Interviewer: What is the target?

Designer: A DUF3997 domain-containing protein from Halalkalibacter akibai, possibly just one domain of it. The site consists mostly of strands and loops, with a helix at its edge.

Interviewer: Here is the target sequence: MNKYLFGCFCLLITFFSLGCSNALFGPGTTEFKISIDEYFFIANTSKDNIVLFHRDEYKINREFVPRKIVRANWNEDYIILERENANQKELKYWIVDKKGISIVGANLDLDRYNELKDKLKIEVDLIKISKLRNVMS

And the starting design, an 87-residue minibinder: SDLRERLERLLRNMQRNLRELLEELEESDGEEVEDIREDLKSIYYNHSYLVRRFRREADPSDPELRERIEQMEFLLEHVRELIEELS

Predicted structure:
């Protein structure tokens, strides 16, 4: 009697479908992943679509800060990000609390970013994504 | 008081993030609205997650904490409505 085998097969198909929907990279064209810690990483989902991801306790990857990340760095407590907006004429800044899984600052201009960075005592500086990619190769 | 401080920080972060995004939305000429909508969704999901965690941690018999959590949930409902309006 194969009804349990059929049920297991259906569960496997469902599991693979969830895994496919959780794929970090597009079909065979995704180029890099920069690991920050066990839960946060920077990667491209397609050409030039560079995003901060969070991997939850169920190993599901979710976009945490949207494209396009052009500079980044982190310390033990925080991630700092520079994003280029869609028209590529404006830079905006984000600050993420890693341990709290919390967006502390979103779309800050440079002055507001520097003020918050100083208040939080974040002493690392932003690094171009191209430099950070060298660690992975 | 530690939980209360953490809730106050979350509220300040929520207000800061929404102020920045709403200012950007007002200045946009329409071409950036979809990007701003995606930013709002990131904030909505993240802050909703955090509020839900605080609700689980808070003593259900503490009316002051409950009121703060309800205020934050009310704010997030307005953010959800804005996200839908922008779609």
């Amino acid at each position: 009697m194969n009804k349990y085998l059929f049920g297991c097969f259906c569960l496997l198909i469902t599991f693979f479908s969830l895994g496919c929907s959780n794929a970090l990279f597009g079909p065979g064209t995704t180029e890099f992943k920069i690991s920050i810690d066990e839960y946060f990483f920077i990667a491209n989902t397609s050409k030039d679509n560079i995003v901060l991801f969070h991997r939850d306790e169920y190993k599901i990857n979710r976009e945490f800060v949207p494209r396009k990340i052009v500079r980044a760095n982190w310390n033990e407590d925080y991630i700092i990000l520079e994003r280029e907006n869609a028209n590529q004429k404006e830079l905006k800044y984000w600050i993420v609390d890693k341990k709290g899984i919390s967006i502390v600052g979103a779309n800050l201009d440079l002055d507001r970013y520097n003020e918050l960075k100083d208040k939080l005592k974040i002493e690392v500086d932003l690094i171009k994504i191209s430099k950070l990619r060298n660690v992975m190769s | 008081s530690d939980l209360r401080e953490r809730l106050e920080r979350l509220l300040r972060n929520m207000q800061r993030n929404l102020r920045e995004l709403l200012e950007e939305l007002e200045e946009s000429d329409g071409e950036e609205v979809e990007d701003i909508r995606e930013d709002l969704k990131s904030i909505y999901y993240n802050h909703s997650y955090l509020v839900r965690r605080f609700r689980r941690e808070a003593d259900p018999s503490d009316p002051e904490l409950r009121e703060r959590i309800e205020q934050m949930e009310f704010l997030l409902e307005h953010v959800r409505e804005l996200i839908e309006e922008l779609s």

How should I read the results?

Designer: Every structure, and every gain, loss or tie, is computed rather than measured. Each step mutates the binder and is compared with the parent sequence, the best design so far.

Interviewer: What happens with Ser42Val and Asn46Trp?

Designer: The modelled interaction gets much weaker, with no reliable placement of the binder. Both sit on its second helix. Ser42 only grazes the target, but Asn46 hydrogen-bonds to the backbone of target Ile101 and Ile103 and rests against Phe64. Tryptophan probably cannot reproduce that close polar fit, though valine may contribute.

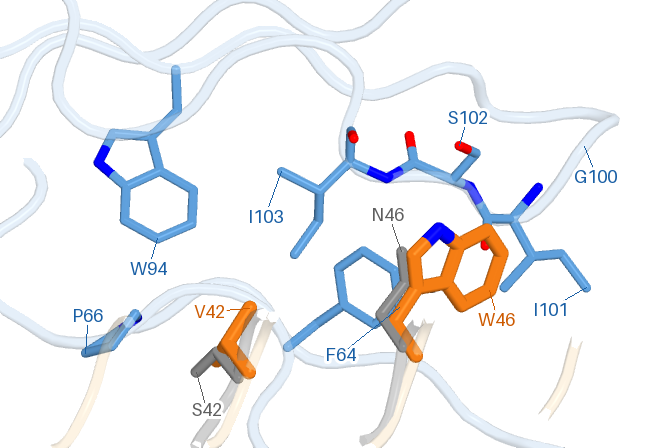
Asn46Trp and Ser42Val near target Phe64, Ile101 and Ile103, with old side chains gray, new ones orange and target residues blue. The close-ups each come from a single predicted structure, whose polar contacts are dashed; the description keeps to bonds found in a majority of the models.

Interviewer: And Asp39Asn with Leu50Phe?

Designer: This pair greatly weakens the modelled interaction, leaving the pose uncertain. Asn39 lacks the charge for Asp39's salt bridge to target Arg83, and phenylalanine may crowd target Ser102, where Leu50 rests. Either could be responsible.

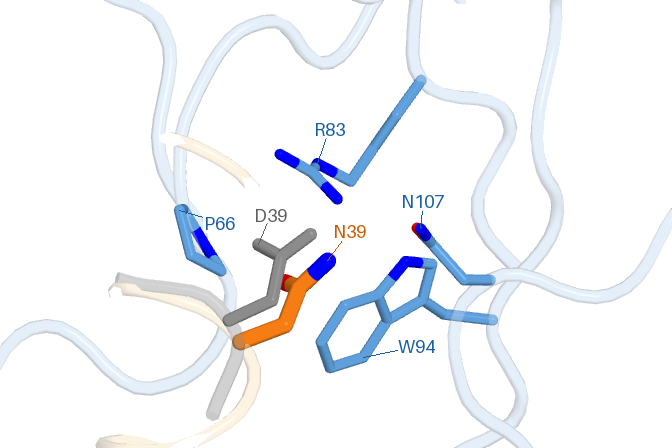
Asp39Asn near target Arg83 and Trp94.

Interviewer: What about Arg16Gln with Ser42Val?

Designer: The modelled interaction is far weaker, and no dependable pose emerges. Arg16, on the first helix, hydrogen-bonds to the backbone of target Val104 and lies against Leu108 and Leu116. Glutamine may be too short, but Ser42Val is again a possible cause.

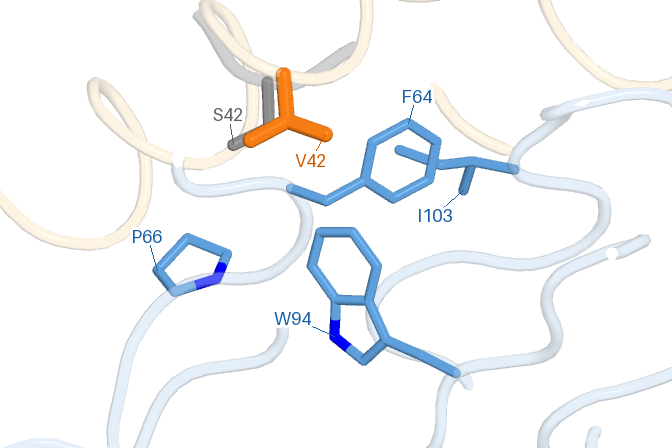
Ser42Val near target Phe64, Pro66 and Ile103.

Interviewer: Suppose we take Arg16Trp and Asn46Phe?

Designer: That makes the modelled interaction much weaker, with no clear docking. Aromatic rings replace two side chains that hydrogen-bond to the target's backbone, and their greasy bulk apparently cannot compensate.

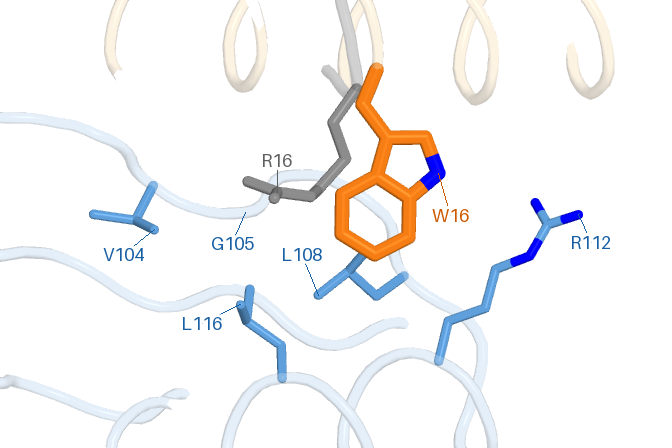
Arg16Trp near target Val104, Leu108 and Leu116.

Interviewer: How do Asn46His and Arg53Met fare?

Designer: The modelled interaction weakens sharply, and the placement becomes unreliable. Histidine is polar but shaped differently from asparagine. Methionine cannot supply the hydrogen bond that Arg53, further along the second helix, gives the backbone of target Gly100.

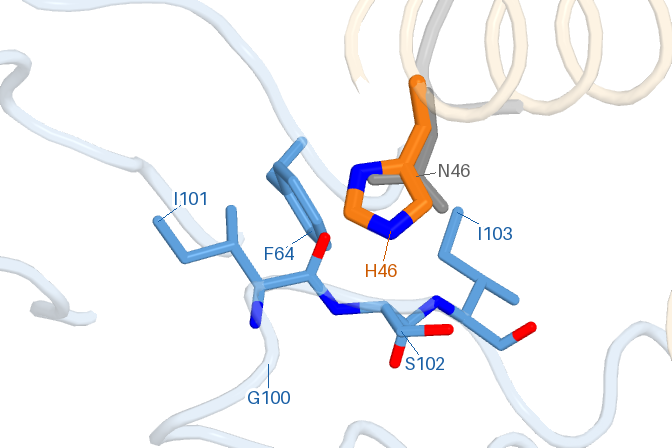
Asn46His near target Phe64, Ile101 and Ile103.

Interviewer: And Arg16Val with Arg53Gln?

Designer: A much weaker modelled interaction results, without a trustworthy pose. Asn46 is untouched, so keeping it is not enough. The arginines may need their length to reach the backbone of target Val104 and Gly100.

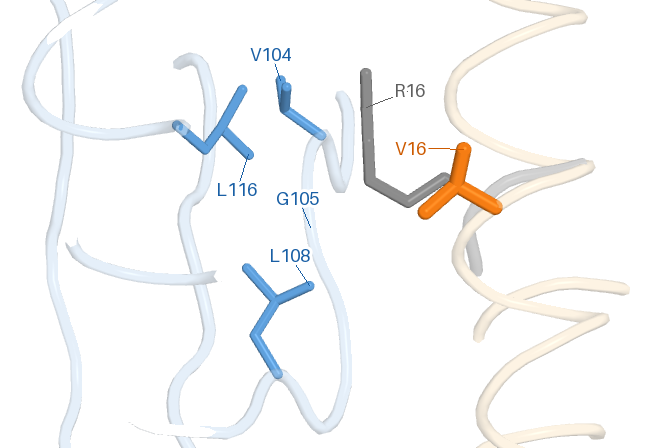
Arg16Val near target Val104 and Leu108.

Interviewer: What do Glu32Thr and Leu50Ser do?

Designer: They leave the modelled interaction far weaker and the docking unresolved. Removing Glu32's charge should ease repulsion from target Glu90, so I suspect the loss of leucine's packing against target Ser102, though this pair cannot prove it.

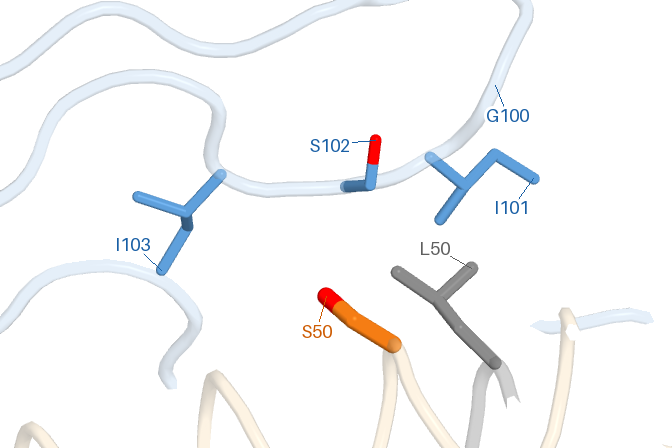
Leu50Ser near target Ile101, Ser102 and Ile103.

Interviewer: What about Arg16Thr and Tyr49Met?

Designer: The modelled interaction becomes much weaker, with no settled pose. Threonine probably falls short of target Val104's backbone, while methionine removes the flat ring that lies against target Ile101.

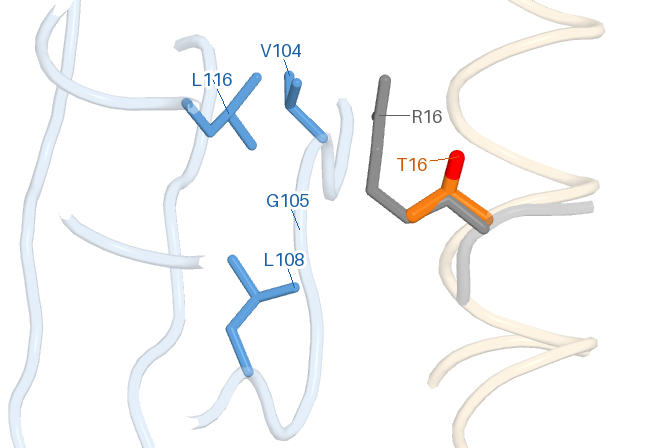
Arg16Thr near target Val104, Leu108 and Leu116.

Interviewer: And Glu20Lys with Asn46Gln?

Designer: Together they greatly weaken the modelled interaction, and the binder has no convincing position. Lysine puts a positive charge where Glu20 pairs with target Arg112. Glutamine keeps Asn46's amide, but its extra carbon may misalign the backbone hydrogen bonds.

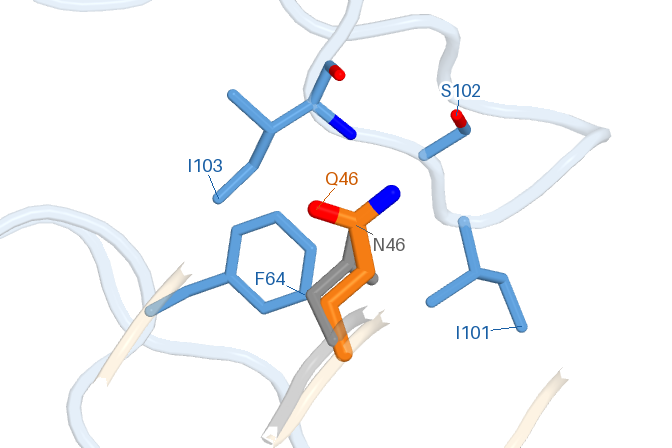
Asn46Gln near target Phe64, Ile101 and Ile103.

Interviewer: What comes of Glu20Asp and His47Ile?

Designer: The modelled interaction gets stronger, and this becomes the parent sequence. Asp20 keeps the salt bridge to target Arg112 with less packing. His47 only brushes target Ile103, and Ile47 makes no lasting contact. Elsewhere, binder Tyr45 gains a hydrogen bond to target His54 and packs against it and Arg62, while first-helix contacts with target Val104, Leu116 and Arg112 thin out. The binder may settle a little differently, but neither mutation can be credited alone.

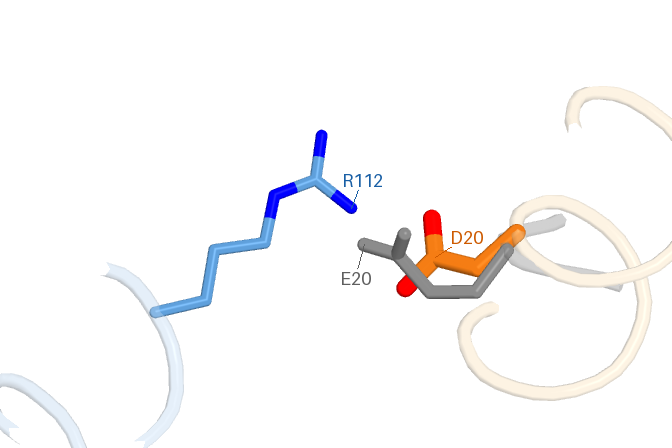
Glu20Asp beside target Arg112.

Interviewer: On that parent, what do Glu24Leu and Arg52Lys do?

Designer: The modelled interaction is essentially unchanged, so neither is kept. Salt bridges disappear between Glu24 and target Lys92, and between Arg52 and target Asp56 and Glu57. Binder Glu31 now meets target Asn87, and binder Tyr49 hydrogen-bonds to target Glu57. Those bridges seem dispensable, or the new contacts offset them.

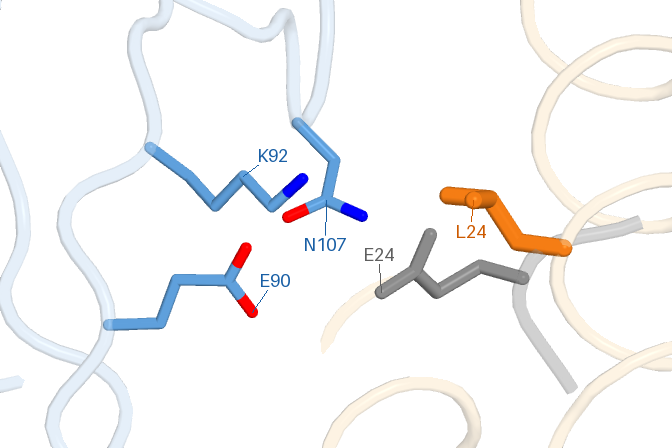
Glu24Leu near target Glu90, Lys92 and Asn107.

Interviewer: And Asp35Thr with Ile43Met?

Designer: The modelled interaction turns much weaker, with no reliable pose. Asp35 only skims target Asn85 and Asn87, whereas Ile43 packs against target Ile103. Flexible methionine may fit there less snugly than branched isoleucine, but that is a guess.

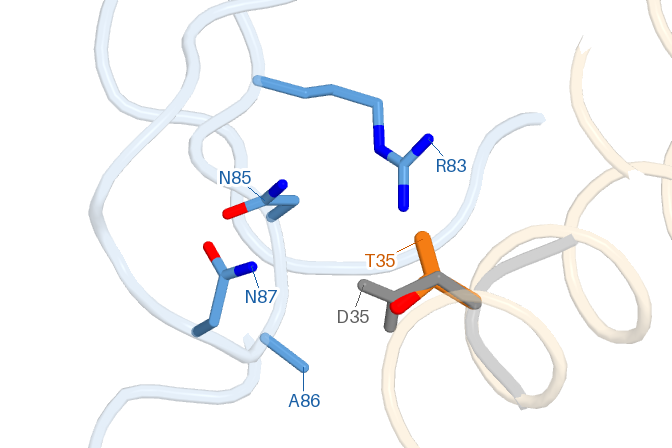
Asp35Thr near target Asn85, Ala86 and Asn87.

Interviewer: How about Asn13Met and Asn46Leu?

Designer: They make the modelled interaction far weaker and the placement doubtful. Asn13 has little contact with target Val104 in this parent. Leucine is near asparagine's size, but its side chain cannot hydrogen-bond. Every Asn46 replacement so far suggests that both shape and polarity matter, although each comes with a second mutation.

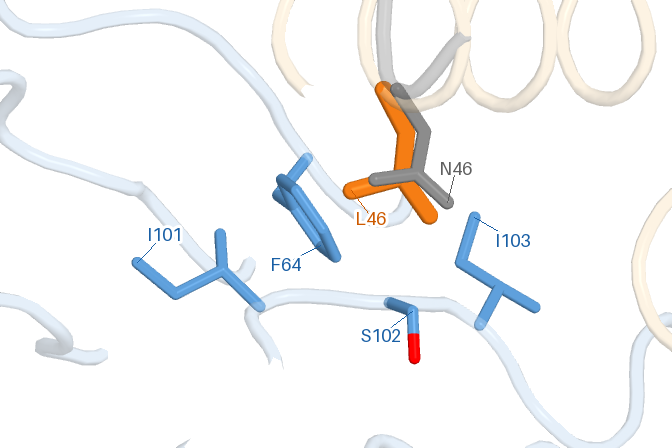
Asn46Leu near target Phe64, Ile101 and Ile103.

Interviewer: What happens with Arg16Tyr and Arg53Tyr?

Designer: Much weaker is the verdict on the modelled interaction, and no clear pose remains. Tyrosine can donate a hydrogen bond, but its rigid ring probably cannot reach the backbone of target Val104 or Gly100 as flexible arginine does.

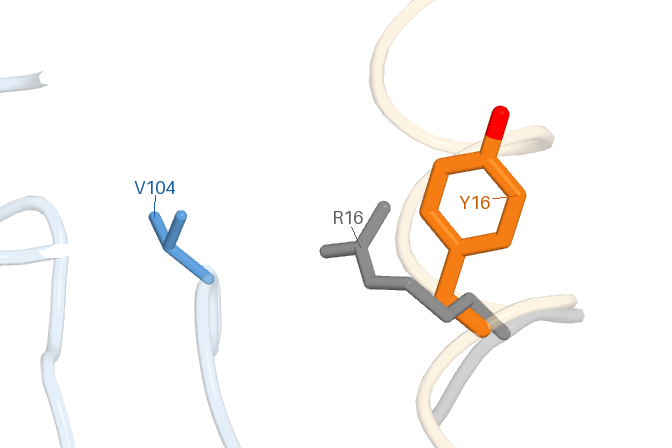
Arg16Tyr beside target Val104.

Interviewer: And Glu32Arg with Glu77Asp?

Designer: The modelled interaction holds about level, and the parent sequence stays. Arg32 turns a like-charge encounter with target Glu90 into a salt bridge, while position 77, on the third helix, makes no stable contact either way. An appealing charge pair need not bring a predicted gain.

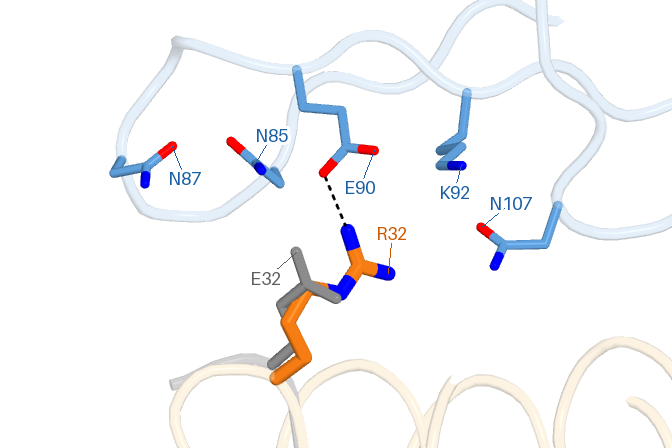
Glu32Arg near target Glu90 and Lys92.

Interviewer: What about Asn17Tyr and Glu38Ser?

Designer: The modelled interaction gets much weaker, and the binder shifts. Asn17 hydrogen-bonds to the backbone of target Ile103 and Ala106, whereas Tyr17 bonds to target Arg83 and lies against Trp94 and Asn107. Ser38 gives up packing on target Pro66. Some new contacts form, but binder Arg16, Asp20 and Glu24 lose their hydrogen bond or salt bridges. The bulky ring plausibly displaces the first helix.

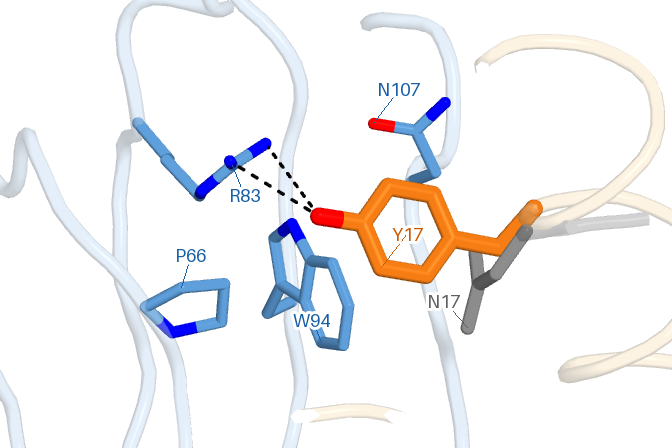
Asn17Tyr near target Arg83, Trp94 and Asn107.

Interviewer: And Leu10Ile with Asn13Asp?

Designer: The modelled interaction strengthens, and both mutations are carried forward. These first-helix positions go from glancing contact to packing, Ile10 against target Ser102 and Asp13 against target Val104. Binder Asn17 and Leu50 also gain packing on target Gly105 and Ser102 respectively, while binder Arg52 loses its bridge to target Asp56. A closer fit along this strand may explain the gain, though the two mutations cannot be separated.

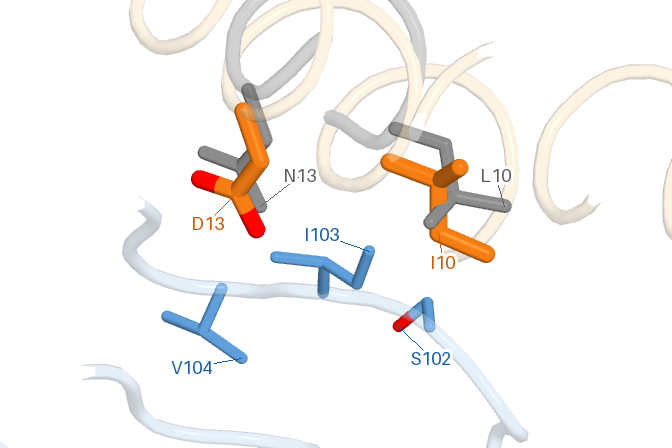
Asn13Asp and Leu10Ile beside target Ser102, Ile103 and Val104.

Interviewer: Which design comes out best?

Designer: That one, carrying Leu10Ile, Asn13Asp, Glu20Asp and His47Ile. Its modelled interaction is far stronger than the starting design's, and its interface is confidently predicted.

Its sequence is: SDLRERLERILRDMQRNLRDLLEELEESDGEEVEDIREDLKSIYYNISYLVRRFRREADPSDPELRERIEQMEFLLEHVRELIEELS

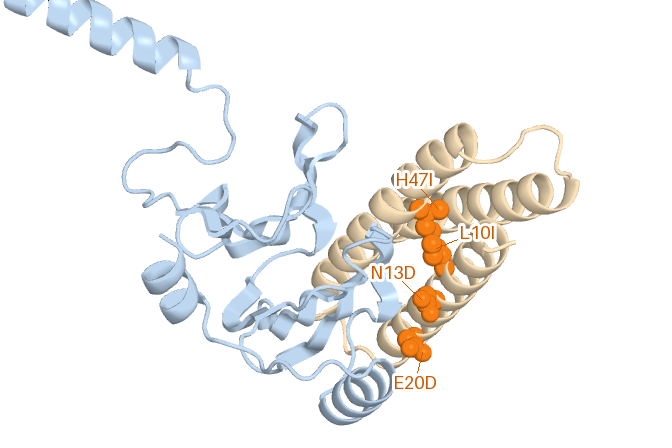
The whole final complex, with the target pale blue, the binder pale orange and the side chains that differ from the start as orange spheres.

Interviewer: So what does this target want from a binder?

Designer: The predictions favor hydrogen bonds to its backbone from Gly100 to Ala106, supplied by compact amides at binder positions 17 and 46 and long arginines at 16 and 53. They favor close packing beside that stretch from binder Ile10, Asp13 and Leu50, and probably Ile43. Binder Tyr45 and Tyr49 lay aromatic rings against target His54 and its neighbours, small Ser42 bonds to the backbone of target Phe64, and acidic Asp39 pairs with target Arg83.

They argue against replacing those backbone-binding side chains, enlarging or shrinking Leu50, or putting valine at 42, although all this evidence comes from paired mutations. Reworking the salt bridges at binder positions 24, 32 and 52 brings no predicted benefit. What the models favor is keeping the backbone hydrogen bonds and refining the fit around them.